Substitutions in a nanobody against a Streptomyces XRE family protein

The target is a putative transcriptional regulator of the XRE family from Streptomyces.

Target sequence: MDHTTHPAKHTDTTPPDKTTTHWGAFLKKARRSRGMSQRALARELGVSQARIAQIENGASTPQIDTMAAYITALGGELTLRADFHDHVTQTTWPQPHTTES

Starting nanobody, numbered sequentially along its chain: QVQLVETGGGLVQPGGSLRLSCTASGFSISFYIMNWVRQAPGKGLEWLSRITGTGNSTKYADSVKGRFTISRDNAKNTLYLQMNSLQPDDTAVYFCARGSYKLAQGNPTLESWGQGTQVTVSS

Co-folded model of the target and the binder:
């Protein structure tokens, strides 16, 4: 089984079109890769199975908090990374229990 | 019914090592971020470490980083905590906890069902 052994950089020779990324499709793919049913995930998140289906089918655009909860309920971590030319900033869900400065 | 059973605690001298185990029943740990927490006498719960469902990412509290190692064996439905270089301040009851992520809550919570395992570090 080999999912992502060699994802090519998609900006090389083929002109990159703006991929209209369907966030629901991303989340559905994540759930299926973990072998979890919509019903089981709905129970874990405390929502209806219909709500999960609406998110996955693109009937609504999920907020970042919703995507984070979705991924963490699947046992994963969600990282948001912003690349600037001279530095990178990123954050990962779930957050630690305490955020002290 | 969901159950977590912690074992492996005991009395150890400073500088010593212990390995804790947490066996789950009633659910598969492979679907959850799993955590270790502890409670020292008269204190609140302290989060120590977490590990993703597949084990590909771990995180540690600063107080234990470099001394403690979290791991999992999903086939045995068991979580582990290797504790090295133990000090008296590590004396506590240790619990494993399942991460729970309700959408309406907005924040993750930790669910613990076991009695914990006592670790006592004393010379």
């Amino acid at each position: 089984m080999d999912h992502t052994t060699h994802p090519a950089k998609h900006t090389d020779t083929t002109p990159p079109d703006k991929t209209t990324t369907h966030w629901g499709a991303f989340l559905k793919k994540a759930r299926r890769s973990r072998g979890m049913s919509q019903r089981a995930l709905a129970r874990e998140l405390g929502v209806s199975q219909a709500r999960i289906a609406q998110i996955e089918n693109g009937a609504s655009t999920p907020q970042i908090d919703t995507m984070a909860a979705y991924i963490t309920a699947l046992g994963g971590e969600l990282t948001l990374r912003a690349d600037f030319h001279d530095h990178v900033t990123q954050t990962t869900w779930p957050q630690p229990h305490t955020t002290e400065s | 019914q969901v159950q977590l059973v912690e074992t492996g605690g005991g009395l150890v001298q400073p500088g010593g090592s212990l390995r804790l185990s947490c066996t789950a029943s009633g659910f598969s740990i492979s679907f959850y971020i799993m955590n270790w927490v502890r409670q020292a006498p008269g204190k609140g719960l302290e989060w120590l470490s977490r590990i993703t469902g597949t084990g590909n990412s771990t995180k540690y509290a600063d107080s234990v980083k470099g001394r403690f190692t979290i791991s999992r064996d999903n086939a045995k439905n068991t979580l582990y905590l290797q504790m090295n270089s133990l000090q008296p301040d590590d004396t506590a009851v240790y619990f494993c906890a399942r991460g729970s992520y309700k959408l309406a809550q907005g924040n993750p919570t930790l669910e613990s069902w076991g009695q914990g395992t006592q670790v006592t570090v004393s010379s």

Every structure and effect described here comes from comparing computer predictions, and none is measured.

Would the nanobody be expected to bind better or worse after Y32F+Y101T? Much worse, apparently. In the starting design, the first baseline, Tyr32 in CDR1 hydrogen-bonds to target Glu44, and Tyr101 in CDR3 rests against target Thr72 and Ala73. The mutant gives up one tyrosine's hydroxyl and the other's ring, but it cannot be placed reliably on the target, so the cause is unclear.

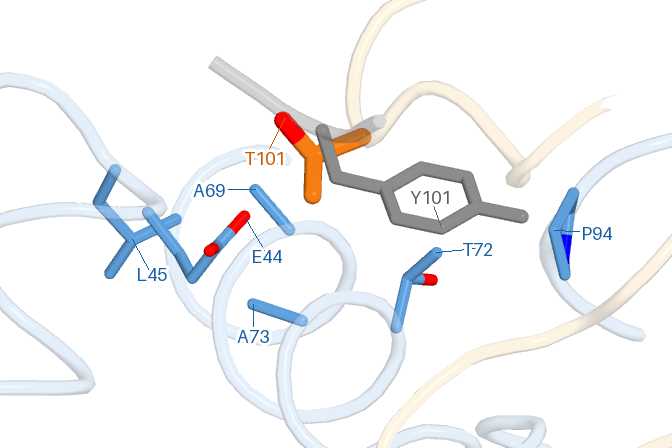
Y101T near target Thr72 and Ala73, with the old side chain gray, the new one orange and target residues blue. Dashes in these pictures mark polar contacts in a single prediction; the discussion ignores those that don't recur across predictions.

True or false: the R50Q+S57G mutant is predicted to bind less tightly than the baseline. True, by a wide margin. Both CDR2 residues normally engage target Glu77, Arg50 through a salt bridge and Ser57 through a hydrogen bond, and Arg50 also contacts target Pro94. No dependable binding arrangement emerges, leaving open which loss matters.

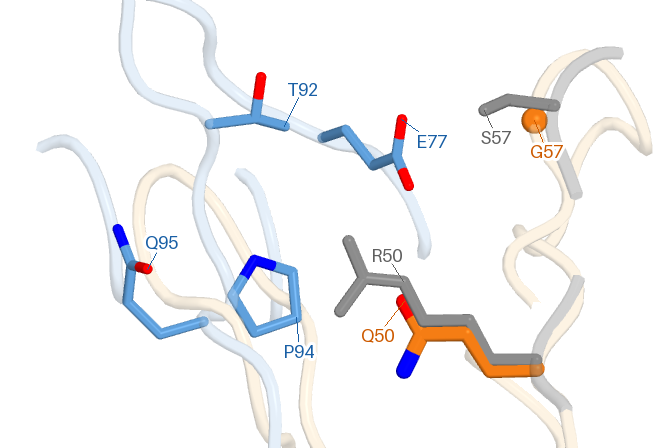
R50Q+S57G overlaid on the baseline pose, near target Glu77 and Pro94.

Does Y32R+R50I help or hurt predicted binding? It hurts greatly. The mutant replaces the binder's partners for target Glu44 and Glu77 together. Arg32 could in principle pair with Glu44, but the modelled complex is too uncertain to show any new contacts.

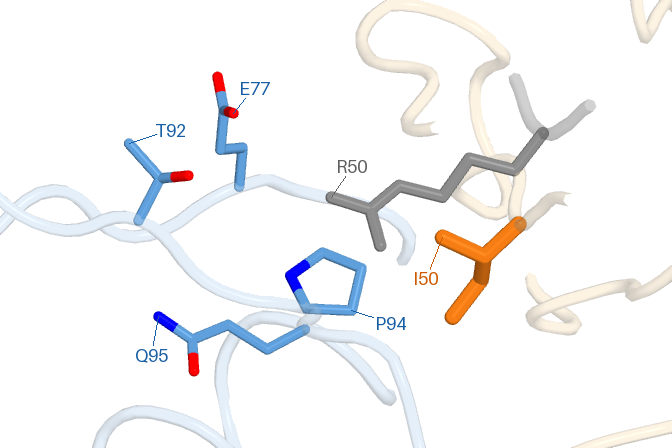
R50I near target Glu77 and Pro94.

Would T54S+K102P make predicted binding better or worse? Far worse. Binder Thr54 only grazes target Arg34, whereas Lys102 hydrogen-bonds to the backbone of target Arg43 and Glu44 and lies against Leu45. Proline cannot donate such bonds and may distort CDR3, though no trustworthy pose is available to confirm this.

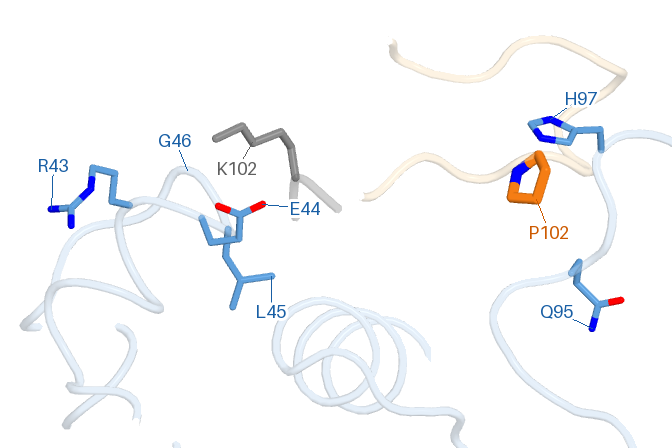
K102P overlaid on the baseline pose, near target Arg43, Glu44 and Leu45.

True or false: G99M+N107Q lowers the expected affinity. False; it raises it greatly, and this mutant becomes the baseline. Binder Gly99 hardly reaches target Glu44, while Met99 settles against target Thr72 and Pro94. Position 107 makes no lasting contact before or after. A flexible, nonpolar side chain filling empty space is the likely explanation, although the substitutions are not tested separately.

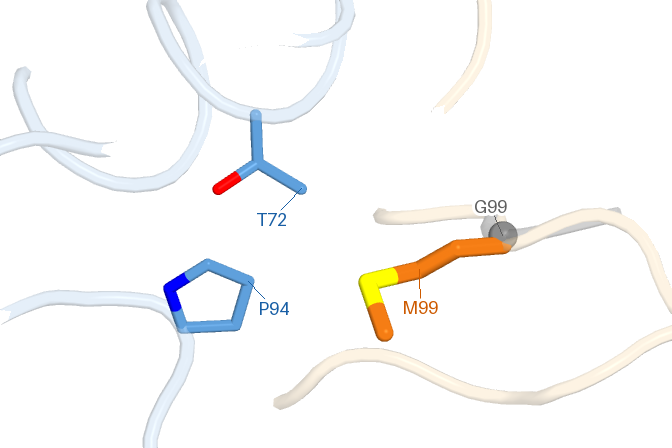
G99M beside target Thr72 and Pro94.

Is I33H+L103V predicted to help or hurt? It hurts badly. Binder His33 keeps isoleucine's contacts with target Gly75 and Pro94, adding Thr72 and a hydrogen bond to the Gly76 backbone. The shorter Val103 retains its backbone bond to target Leu45 but no longer reaches Thr66 or Ala69, and binder Arg50 loses its salt bridge. Reduced nonpolar contact, or a polar ring in a snug site, may outweigh the gains.

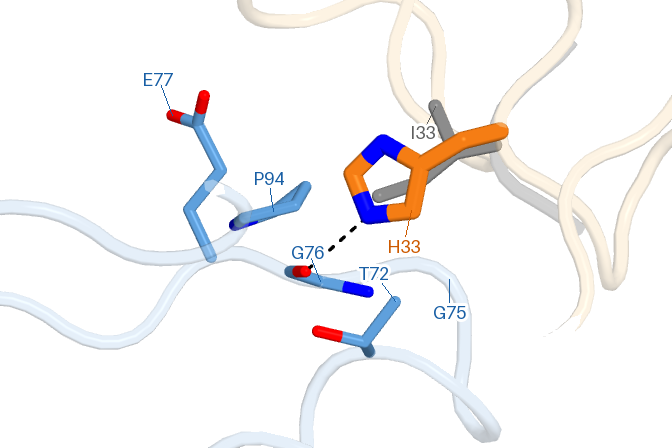
I33H among target Thr72, Gly75, Gly76 and Pro94.

Would the modelled nanobody bind better or worse after I29M+R50M? Better, and both substitutions join the baseline. Binder position 29 has no steady contact either way. Met50 stays against target Pro94 while giving up arginine's hydrogen bond to that residue's backbone and its salt bridge to Glu77. That bridge is evidently dispensable here. Methionine may suit the proline surface without burying a charge, but an indirect contribution from Met29 is also possible.

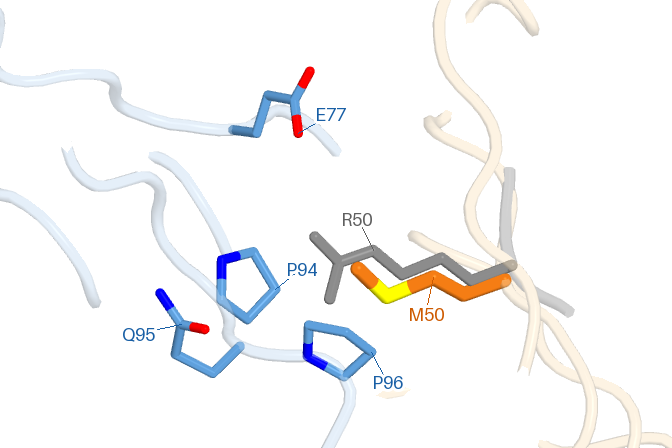
R50M near target Glu77, Pro94 and Pro96.

True or false: F31L+T54N weakens computed binding. True. Binder Phe31 leans on target Met36 and forms a backbone hydrogen bond with Gly75; Leu31 keeps neither and only brushes the surface. Asn54 loses a marginal contact with target Arg34. The missing ring looks the likelier cause, and a new bond from binder Lys59 to the target's Pro94 backbone does not compensate.

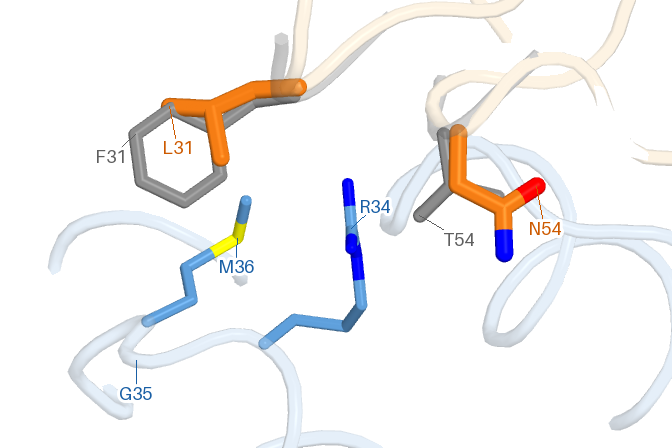
F31L+T54N near target Arg34, Gly35 and Met36.

Does M50V+L103Y help or hurt the expected affinity? It hurts considerably. Binder Val50 loses methionine's contact with target Pro94, probably because it is too short. Tyr103 preserves the backbone bond to target Leu45 and the contacts with Val47 and Thr66, even adding a hydrogen bond to Thr66, but no longer nestles against Leu45. The added polar bond seems a poor trade for the lost packing.

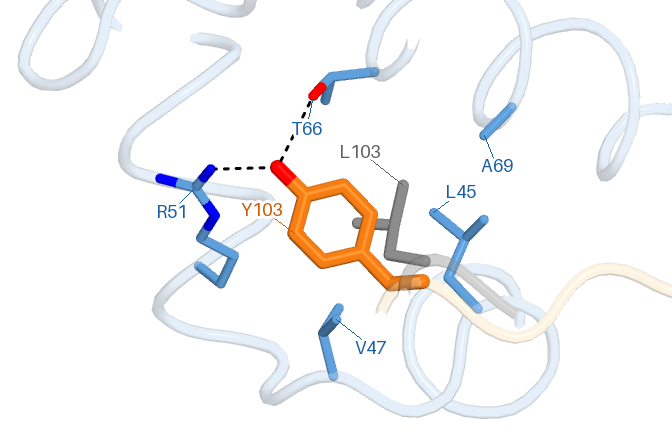
L103Y among target Leu45, Val47 and Thr66.

Should binding be better or worse after F31T+K102T? Much worse, according to the prediction. Binder Thr31 retains the contacts with target Met36 and Gly75. Thr102 still touches target Leu45 but loses lysine's hydrogen bonds to the Arg43 and Glu44 backbone, and binder Ile33 parts from target Thr72. This suggests that lysine's reach and charged tip suit that helix end, where backbone carbonyls tend to be exposed.

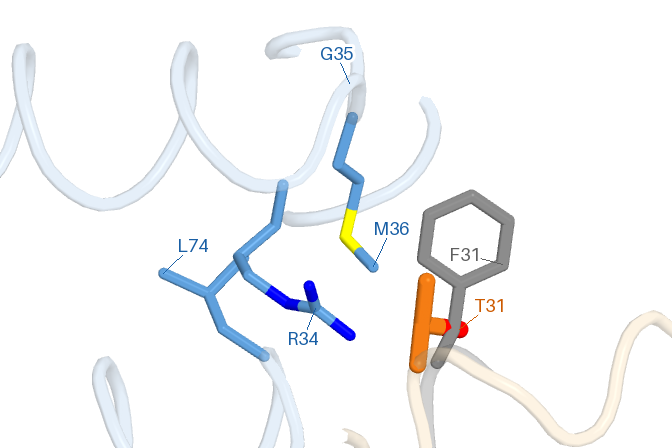
F31T near target Arg34, Met36 and Leu74.

True or false: the I33T+S57Y mutant is expected to hold the target less tightly than the baseline. True, far less tightly. Binder Ile33 spans target Thr72, Gly75 and Pro94, while Thr33 keeps only Pro94. Tyr57 lies against target Glu77 and Thr92 but lacks serine's hydrogen bond to Glu77. Although binder Thr52 gains a bond to that glutamate, Lys59 loses its salt bridge to it, and Met99 leaves target Thr72. The pair appears to unsettle neighbouring contacts as well as its own.

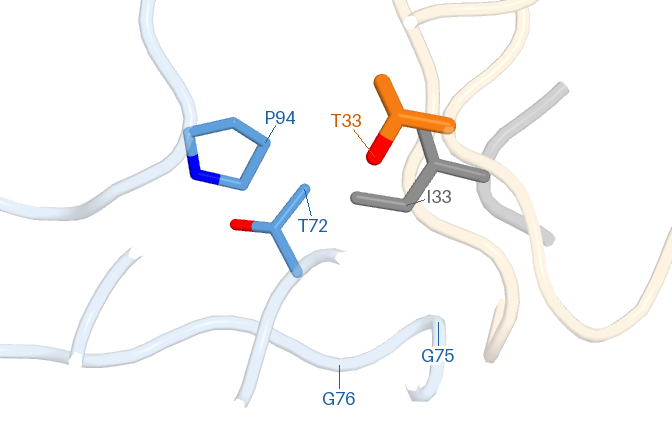
I33T near target Thr72, Gly75 and Pro94.

Does M50R+M99D help or hurt modelled binding? It hurts a great deal. Binder Arg50 recovers its salt bridge with target Glu77, but Asp99 abandons Thr72 and Pro94 for a hydrogen bond to target His97. Binder Ile33 also loses Thr72. A short, charged side chain probably suits this patch poorly, though the return to arginine may share the blame.

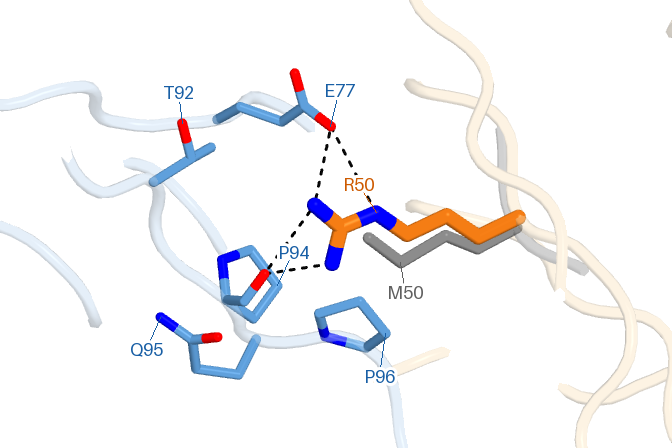
M50R near target Glu77 and Pro94.

Would predicted affinity be better or worse with S30T+Y32E? Far worse. Binder Thr30 preserves the backbone hydrogen bond to target Arg34. Glu32, however, replaces a tyrosine that touches and hydrogen-bonds to target Glu44, bringing two negative charges close together. Repulsion, on top of the lost contacts, is the plausible cause.

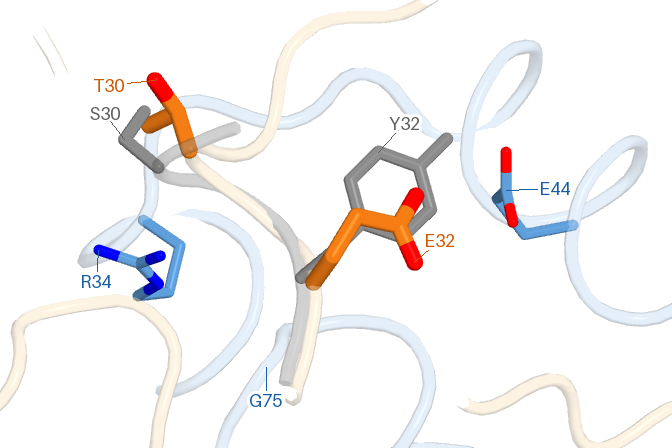
S30T+Y32E near target Arg34 and Glu44.

True or false: Y32L+M50R loosens binding in the prediction. True, and substantially. Binder Leu32 cannot make tyrosine's hydrogen bond and scarcely meets target Glu44, while Trp47 loses target Pro96. Salt bridges form from binder Arg50 to target Glu77 and from binder Arg98 to target Glu44, but these apparently cannot replace the baseline's fit.

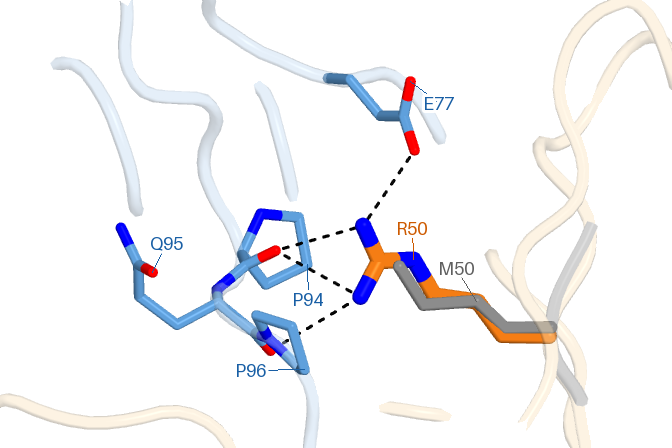
M50R beside target Glu77, Pro94 and Gln95.

Is M50R+M99E expected to help or hurt? It hurts, though less than M50R+M99D. Binder Arg50 again pairs with target Glu77. Glu99 trades methionine's contacts with target Thr72 and Pro94 for packing and a hydrogen bond at His97. Because the two mutants differ only at position 99, glutamate appears better tolerated than aspartate, perhaps owing to its extra length.

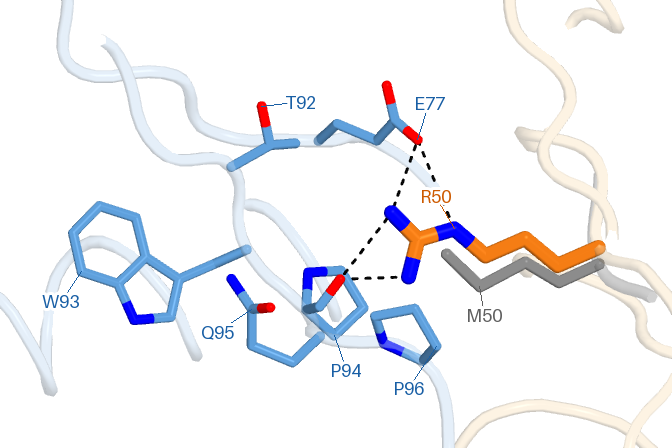
M50R with target Glu77, Trp93 and Pro94.

Would the nanobody bind better or worse after Y32L+M99E? Much worse, as computed. This time binder Glu99 keeps the contacts with target Thr72 and Pro94 and adds a hydrogen bond to His97, while Leu32 again only skims target Glu44. The missing tyrosine probably contributes, and placing a charge against the proline may carry a cost of its own.

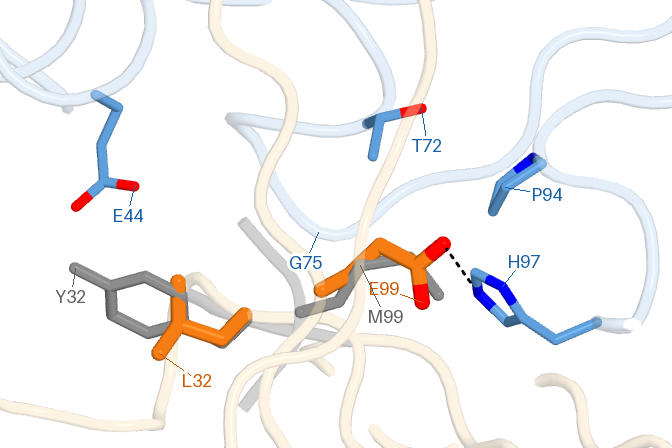
Y32L+M99E near target Glu44, Thr72, Pro94 and His97.

True or false: K59H+P108Y is predicted to bind less tightly than the baseline. True. Binder His59 reduces lysine's salt bridge with target Glu77 to a hydrogen bond and loses Pro96. Where binder Pro108 barely meets target Pro94, Tyr108 covers both Pro94 and Thr72, but binder Tyr101 loses its own contact with Thr72. The new ring may simply compete for an occupied surface.

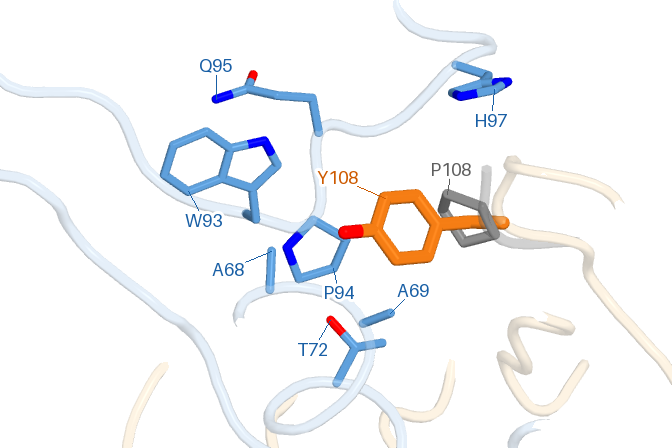
P108Y near target Thr72 and Pro94.

The best design overall carries I29M+R50M+G99M+N107Q. It is predicted to bind far better than the starting nanobody, with moderate confidence in the modelled interface.

Final sequence: QVQLVETGGGLVQPGGSLRLSCTASGFSMSFYIMNWVRQAPGKGLEWLSMITGTGNSTKYADSVKGRFTISRDNAKNTLYLQMNSLQPDDTAVYFCARMSYKLAQGQPTLESWGQGTQVTVSS

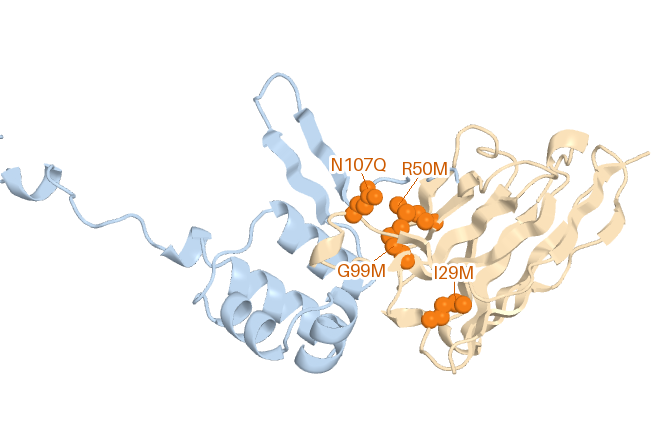
The final complex, with the target pale blue, the binder pale orange and the side chains that differ from the start as orange spheres.

The predictions favor a binder that covers target Thr72, Gly75 and Pro94 with nonpolar side chains of adequate reach: Ile33, Met50 and Met99, with Tyr101 alongside on target Ala69 and Thr72. Around this patch, they favor aromatic Phe31 against target Met36, and Leu103 against target Leu45, Val47 and Thr66. The preferred polar partners are Tyr32 for target Glu44, the long Lys102 for the target's Arg43 and Glu44 backbone, and Ser57 and Lys59 for target Glu77. Backbone hydrogen bonds from binder positions 30, 31, 53 and 103 complete the interface.

Since the substitutions come in pairs, these preferences for single positions are inferences. The predictions argue against acidic residues at binder positions 32 and 99, against smaller side chains at 31, 32, 33 and 102, and against sacrificing existing packing to gain a hydrogen bond or salt bridge.